# Minibinder edits against a hemerythrin-like protein

The starting design was a 79-residue helical minibinder modelled against a hemerythrin-like metal-binding protein from Desulfobacterales. No design was made or assayed, and structures and outcomes alike were computed.

Target sequence: MSEKLIWLPAYQVGEPEIDLQHKKLFKMINALQSEYESGNNKTNIQNILEEMGNYLNTHFSCEEGYLKNHPNLAKHRKEHWMFVEKTMKYTRDFDANDAIFEYDILDFLKRWLVNHVLNTDIVFFRELKKQSAVKPDCKCSNQS

Starting design: RRRRRSLRGFSSLALILYFMFIRLLRQVILRYAEDYEEDDDDDDDEDDEDYRRYRILARAARTMDDEDLLEFYLEHMMQ

A model of the two together, with the target as the first chain:
Amino acid sequence: MSEKLIWLPAYQVGEPEIDLQHKKLFKMINALQSEYESGNNKTNIQNILEEMGNYLNTHFSCEEGYLKNHPNLAKHRKEHWMFVEKTMKYTRDFDANDAIFEYDILDFLKRWLVNHVLNTDIVFFRELKKQSAVKPDCKCSNQS
Amino acid sequence: RRRRRSLRGFSSLALILYFMFIRLLRQVILRYAEDYEEDDDDDDDEDDEDYRRYRILARAARTMDDEDLLEFYLEHMMQ
Repeated sequence: MSEKLIWLPAYQVGEPEIDLQHKKLFKMINALQSEYESGNNKTNIQNILEEMGNYLNTHFSCEEGYLKNHPNLAKHRKEHWMFVEKTMKYTRDFDANDAIFEYDILDFLKRWLVNHVLNTDIVFFRELKKQSAVKPDCKCSNQS
Repeated sequence: RRRRRSLRGFSSLALILYFMFIRLLRQVILRYAEDYEEDDDDDDDEDDEDYRRYRILARAARTMDDEDLLEFYLEHMMQ
């Protein structure tokens, strides 16, 4: 019964490559929710989750590339690391109950993504802009 | 003499999530370790629990395949 994510202009960080990646992550989470609601096909869920995991790595690597010379790079990497450890803990805590498990992990992913965008990414990219941003060397040439 | 927890004891969704996230964990940890070791952080983090966790995870990520890394993580790191 949770609402799907809706992309809002307030989520834009101002870097087109990152904004595109955030939009794609929103779409992947919404696709996962649609699959749970429409029949819970395990193969489709597996494919969505595998694509999402690969894309998260691409996204994290790209953000870290923009922060290459930023004094808070290690802090930002630690947030990515802590996110992964927290999802592992959610998976363990909810493994025993299949029906509730899917909704709890989905709700966590939604809340984490919105919070990360609004409270971490927007702040960092606004700081880069204020410093008359020498364009960072972004290593994310793939579109995954 | 603890018996290892079978990976086949998890639901199929939980197993998918575990492998997805252990692969992501490997990548995040290895990037952190590469930049971090260049700095030789020997001053402020001498007893930091997060620093100890990262060192253990980085070593495991370099030496284990995904299945072994997941079993190691579930048995030793998720406390």

The binder's second helix lay across the target's helical face, running from target Asp95 and Phe101, past Met88 and Val84, to Trp81 and Arg77. Its third helix also covered target Trp81, and its fourth met target Glu85 and Met88. Each variant was built from the incumbent, the best design so far, and compared with it. All edits were to the binder.

## Around target Trp81

The first variant had tryptophan in place of Phe10, a loop residue against target Asp95, and isoleucine in place of Val28, which met target Phe60, His80 and Trp81. Its predicted engagement with the target faded. Ile28 kept those partners, but Trp10 only grazed Asp95, perhaps fitting the loop poorly.

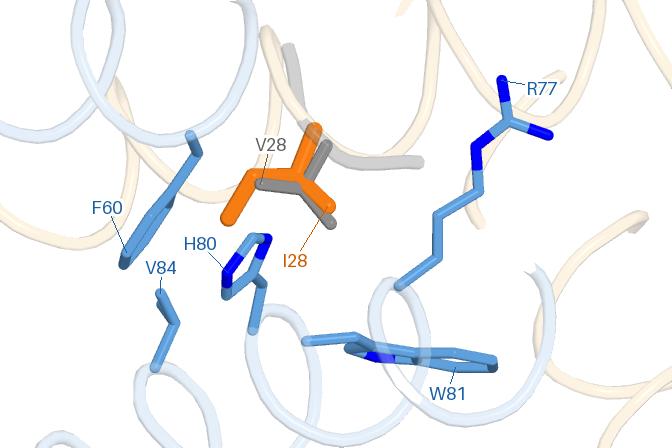
Isoleucine in place of Val28 near target Phe60, His80 and Trp81, with the old side chain gray, the new one orange and target residues blue. These views use one predicted model apiece and draw its polar contacts as dashes; only those that persist from model to model count as bonds in the text.

Next came methionine in place of Tyr54 and isoleucine in place of Leu57, both on target Trp81, with serine in place of Tyr73, which hydrogen-bonded to target Glu85. According to the model, these edits greatly diminished binding. The binder could not be placed reliably, possibly because two aromatic supports were removed together.

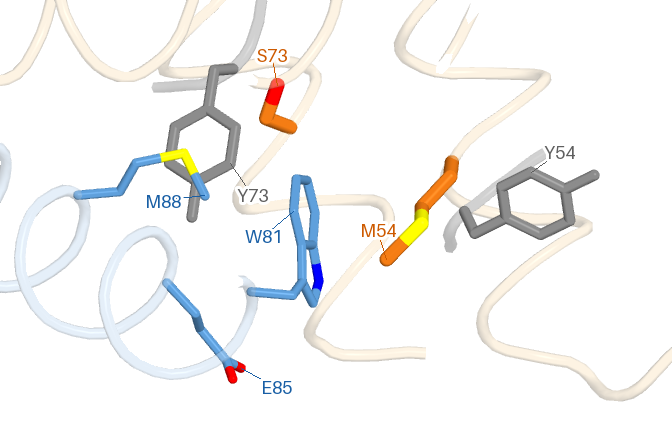
Serine in place of Tyr73 and methionine in place of Tyr54, with target Trp81, Glu85 and Met88.

Leucine in place of Val28, at the target's aromatic cluster, was combined with lysine in place of Arg5 and glycine in place of Leu74, neither much involved at the interface. With these introduced, predicted binding declined sharply. Leu28 lost target Phe60 and His80, and glycine may have loosened the fourth helix.

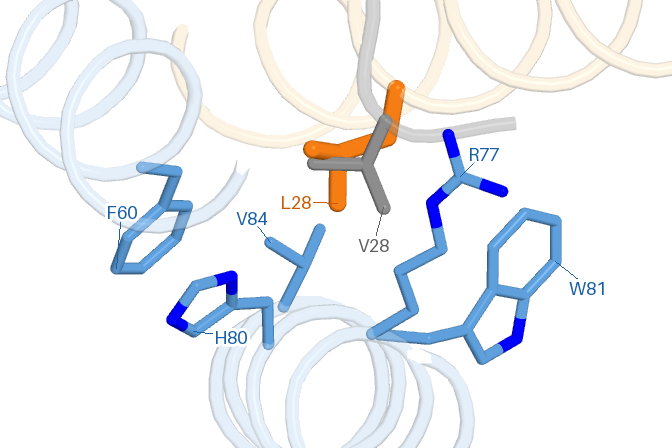
Leucine in place of Val28, with target Phe60, His80, Trp81 and Val84.

## The polar margins and the central helix

Another variant carried histidine in place of Ala14, beside target Asp95; tyrosine in place of Arg31, salt-bridged to target Glu64; and isoleucine in place of Tyr54, on target Trp81. Against the incumbent, its computed binding was far inferior. His14 and Tyr31 formed new hydrogen bonds, but these apparently could not offset the lost salt bridge and Ile54's departure from Trp81.

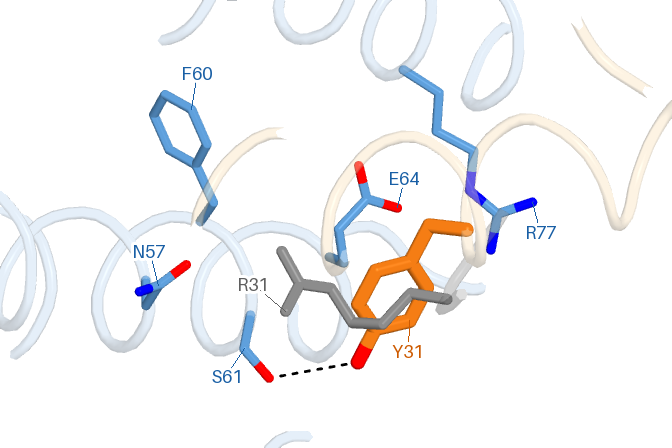
Tyrosine in place of Arg31, with target Asn57, Ser61, Glu64 and Arg77.

Valine in place of Phe10, at target Asp95, accompanied methionine in place of Leu24, nestled against target Leu56, Phe60 and Val84, and isoleucine in place of Arg53, salt-bridged to target Glu85. Predicted binding was much reduced. No dependable complex emerged, though isoleucine could not have kept the charge pair.

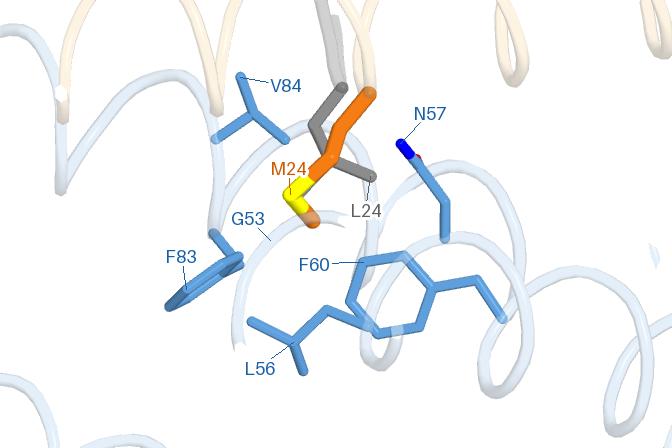
Methionine in place of Leu24, with target Leu56, Asn57, Phe60 and Val84.

Lysine in place of Phe10, again at target Asp95, was paired with asparagine in place of Val28, at the aromatic cluster. Modelled binding worsened. Lys10 gained a salt bridge to Asp95, but Asn28 lost target Phe60, and a polar amide probably suited that hydrophobic site poorly.

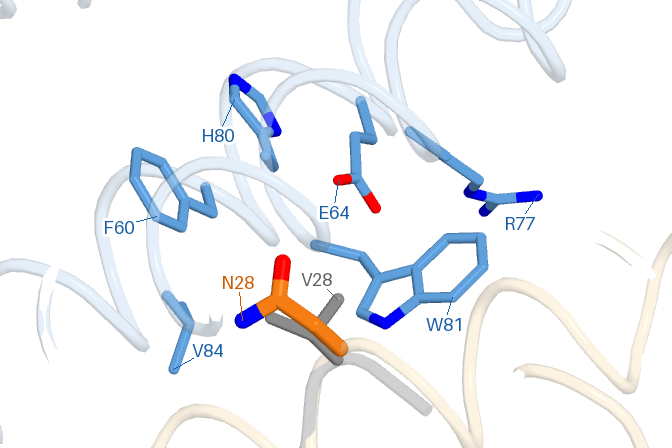
Asparagine in place of Val28, with target Phe60, His80 and Trp81.

Isoleucine in place of Leu25, which rested on target Val84, came with phenylalanine in place of Leu74, which brushed target Arg92. Predicted engagement faded steeply. The binder's position became uncertain, leaving no contacts to explain the result.

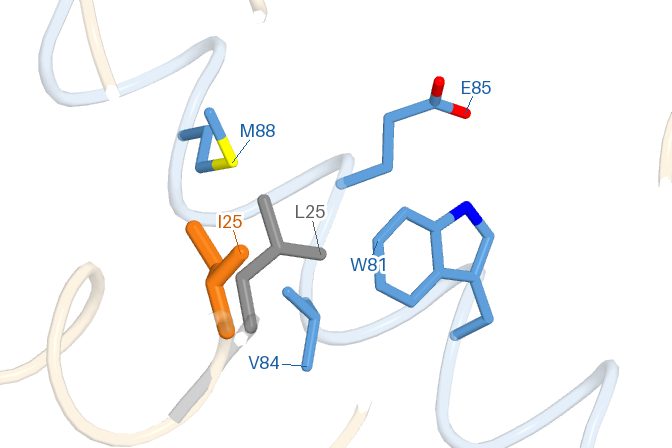
Isoleucine in place of Leu25, with target Trp81, Val84 and Met88.

The next edits were arginine in place of Ser11, hydrogen-bonded to target Asp95, and tyrosine in place of Phe21, which covered target Phe83, Val84, Thr87 and Met88. The model indicated diminished binding. Arg11 paired with target Asp98, but Tyr21 lost Phe83 and Val84, its hydroxyl perhaps unwelcome on this nonpolar patch.

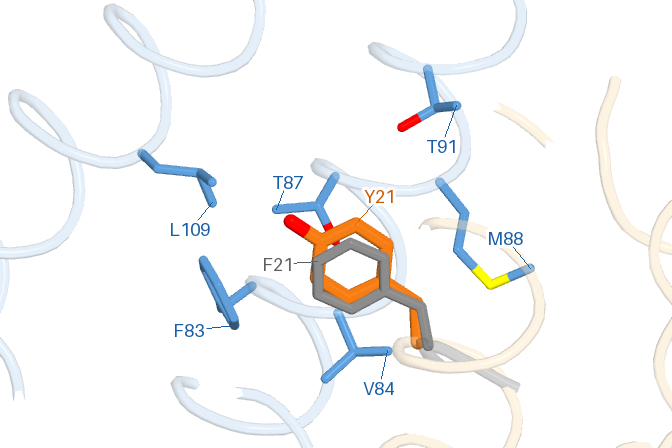
Tyrosine in place of Phe21, with target Phe83, Val84, Thr87 and Met88.

Methionine in place of Leu24, by target Phe60, was tried with aspartate in place of Ile29, on target Trp81, and glutamate in place of Asp50, salt-bridged to target Lys78. Predicted binding declined sharply. No trustworthy arrangement was found, and a charge against the tryptophan ring was one plausible cost.

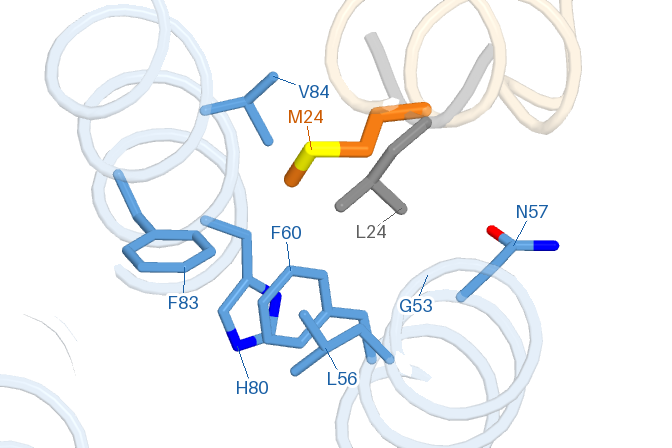
Methionine in place of Leu24, overlaid on the earlier design's pose, with target Leu56, Phe60 and Val84.

Valine in place of Leu25, on target Val84, was joined by glutamine in place of Asp35, salt-bridged to target Arg77. This variant's computed binding was far inferior to the incumbent's. Its placement was unresolved; valine, like isoleucine, branches near the backbone and may have suited the helix less well than leucine.

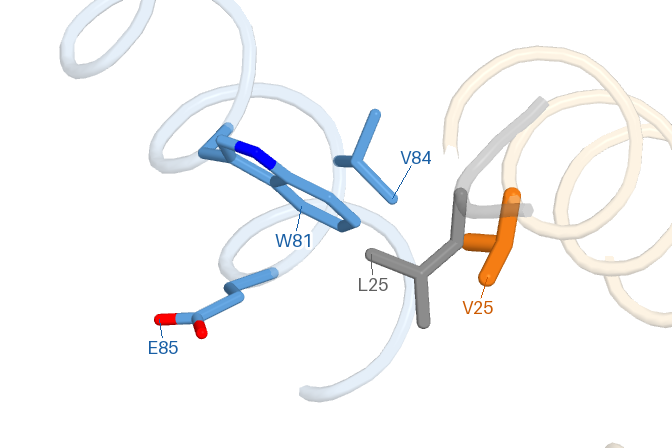
Valine in place of Leu25, with target Trp81, Val84 and Glu85.

## From target Asp95 to the Met88 patch

Phenylalanine in place of Ser11 and asparagine in place of Arg53 altered the partners of target Asp95 and Glu85, respectively. Binding was predicted to be much reduced. The model settled on no clear complex, possibly because both polar interactions were sacrificed.

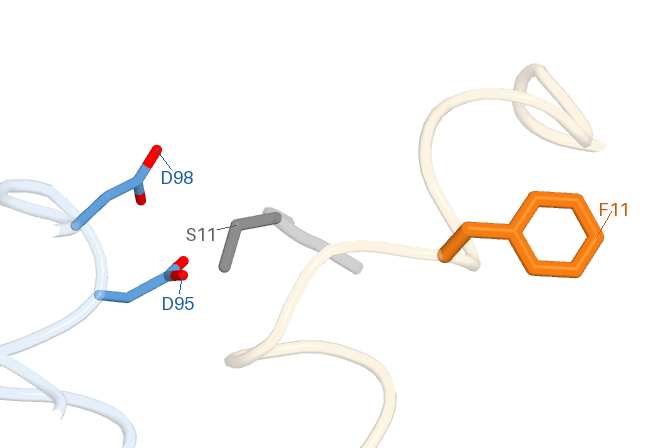
Phenylalanine in place of Ser11, overlaid on the earlier design's pose, with target Asp95 and Asp98.

A further variant had tyrosine in place of Leu17, against target Leu49, Thr91 and Phe101; alanine in place of Leu24, by target Phe60; and arginine in place of Tyr73, on target Glu85 and Met88. Modelled binding worsened greatly. The docking was unreliable, so any disruption of the hydrophobic core remained conjecture.

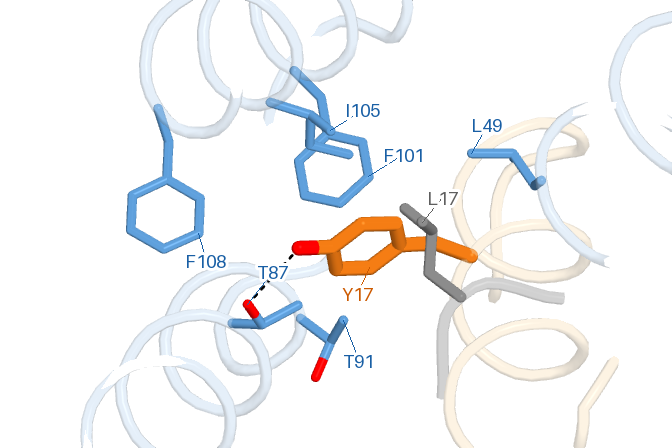
Tyrosine in place of Leu17, with target Leu49, Thr91 and Phe101.

Phenylalanine in place of Leu25 and tryptophan in place of Ile29, on target Val84 and Trp81, came with glutamate in place of Asp50, by target Lys78. Predicted engagement faded steeply. No credible binding geometry resulted, and the rings may have crowded the interface.

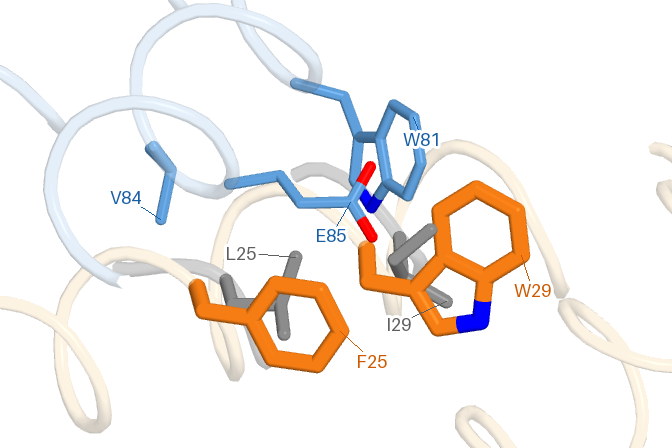
Phenylalanine in place of Leu25 and tryptophan in place of Ile29, with target Trp81 and Val84.

Methionine in place of Phe21, on the target's Met88 patch, accompanied glutamate in place of Arg31, paired with target Glu64, and phenylalanine in place of Leu57, on target Trp81. The model indicated greatly diminished binding. Met21 kept its contacts, but Phe57 scarcely reached Trp81, and Glu31 likely repelled Glu64.

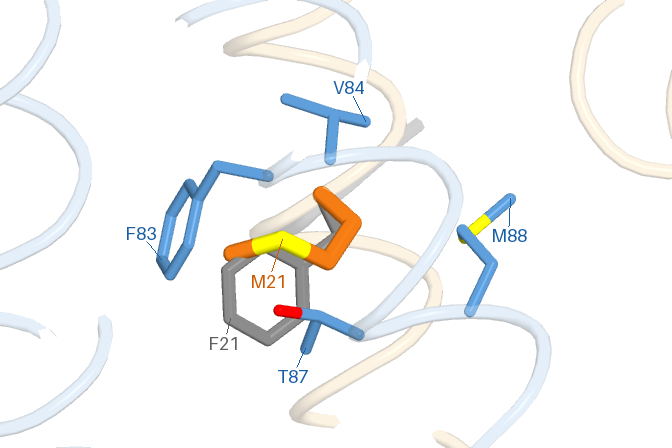
Methionine in place of Phe21, with target Phe83, Val84, Thr87 and Met88.

Serine in place of Phe21, on the same patch, was combined with glutamate in place of Asp35, paired with target Arg77, and lysine in place of Leu57, on target Trp81. Predicted binding declined sharply. Ser21 kept only Met88, Glu35 lost the salt bridge, and Lys57 turned to target Glu85. Binder Ile29 and Arg53 also left Trp81, suggesting a broad loss of hydrophobic cover.

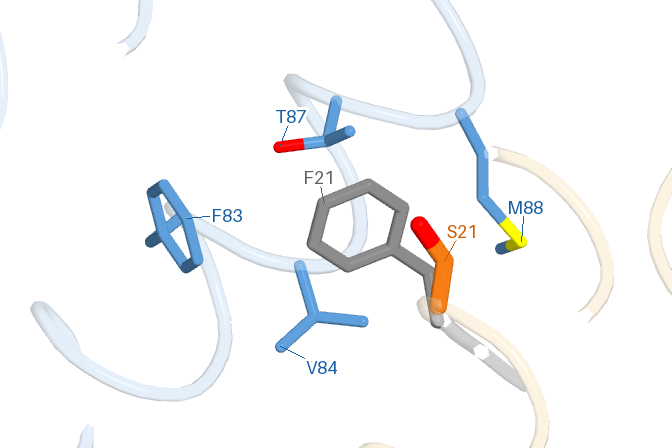
Serine in place of Phe21, with target Phe83, Val84, Thr87 and Met88.

## Along the second helix and its preceding loop

Tyrosine in place of Leu13, against target Phe101 and Glu102, was paired with serine in place of Asp35, salt-bridged to target Arg77. Computed binding was superior, and this variant became the incumbent. Tyr13 kept its partners, reached target Ile45 and hydrogen-bonded to target Asn40. Ser35 hydrogen-bonded to Arg77 and touched target Ala74. Either end of the helix could have supplied the gain.

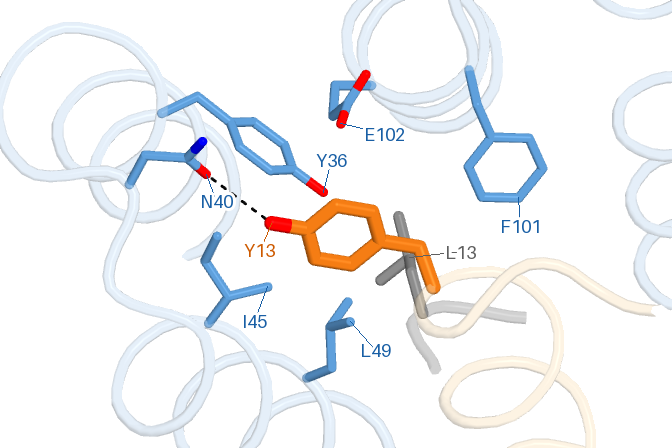
Tyrosine in place of Leu13, with target Asn40, Ile45, Phe101 and Glu102.

That design then received arginine in place of Ile16, against target Gln46 and Leu49; leucine in place of Tyr18, on target Met88, Thr91 and Arg92; and leucine in place of Phe21, on target Phe83, Thr87 and Met88. Predicted binding improved, and all three edits were carried forward. Arg16 kept only Gln46, Leu18 lost Arg92, and Leu21 lost Phe83. Binder Phe10 and Ile22 newly reached Arg92 and Met88, respectively. The smaller leucines may have let the helix settle, but the contacts did not clearly explain the gain.

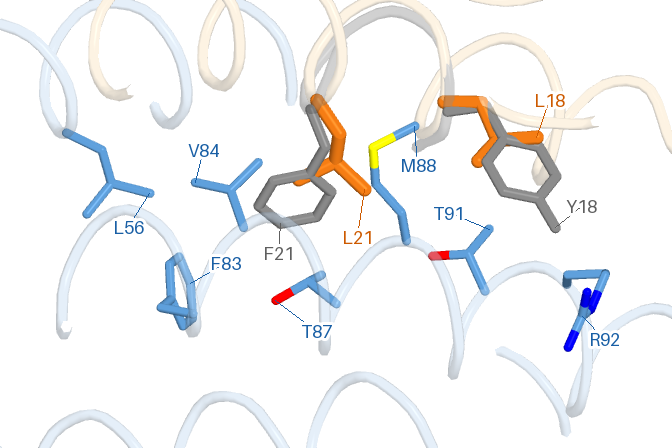
Leucine in place of both Phe21 and Tyr18, with target Phe83, Thr87, Met88, Thr91 and Arg92.

Isoleucine in place of Phe10, against target Arg92 and Asp95, came with threonine in place of Ile22, on target Met88. Modelled binding held about steady, and the incumbent stayed. Both new side chains made only glancing contact, suggesting that these positions contributed little here or that small gains elsewhere compensated.

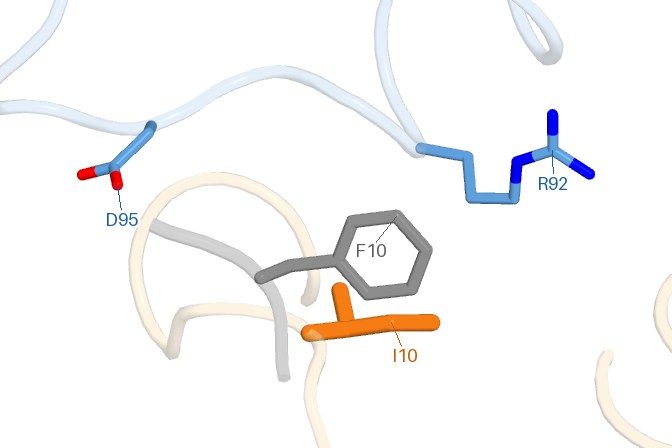
Isoleucine in place of Phe10, with target Arg92 and Asp95.

## The final interface

The best design carried Tyr13, Arg16, Leu18, Leu21 and Ser35. It was predicted to bind better than the start, with a confidently modelled interface, although the Tyr13 and Ser35 hydrogen bonds did not persist.

Final design: RRRRRSLRGFSSYALRLLFMLIRLLRQVILRYAESYEEDDDDDDDEDDEDYRRYRILARAARTMDDEDLLEFYLEHMMQ

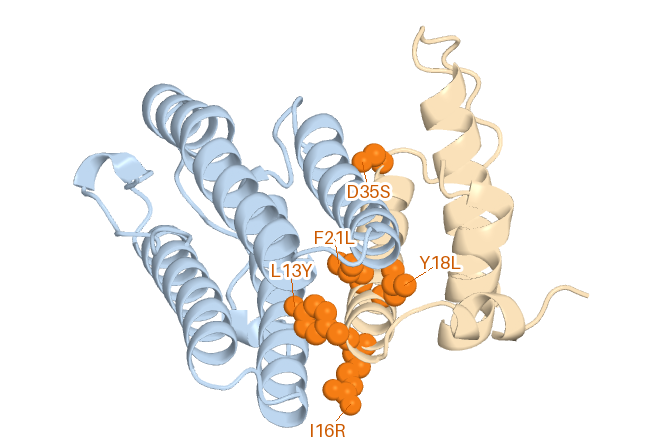
The final complex, with the target pale blue, the binder pale orange and side chains that differ from the start as orange spheres.

No edit was tried alone, so preferences at single positions remained inferences. The predictions favored a helix with moderately sized aliphatic side chains along the target's hydrophobic stripe: binder leucines at 17, 18, 21, 24 and 25, and valine at 28. They also favored keeping target Trp81 covered by binder Ile29, Tyr54 and Leu57, and retaining binder Tyr73 over target Glu85 and Met88.

At the margins, the favored designs matched binder Arg31, Asp50 and Arg53 to target Glu64, Lys78 and Glu85, respectively, and binder Ser11 to target Asp95. Tyrosine at binder position 13 and serine at 35 were favored together. The predictions disfavored variants that replaced binder Leu24, Leu25 or Val28, put polar groups on the hydrophobic stripe, or placed an acid opposite target Glu64, and new polar contacts elsewhere did not rescue them.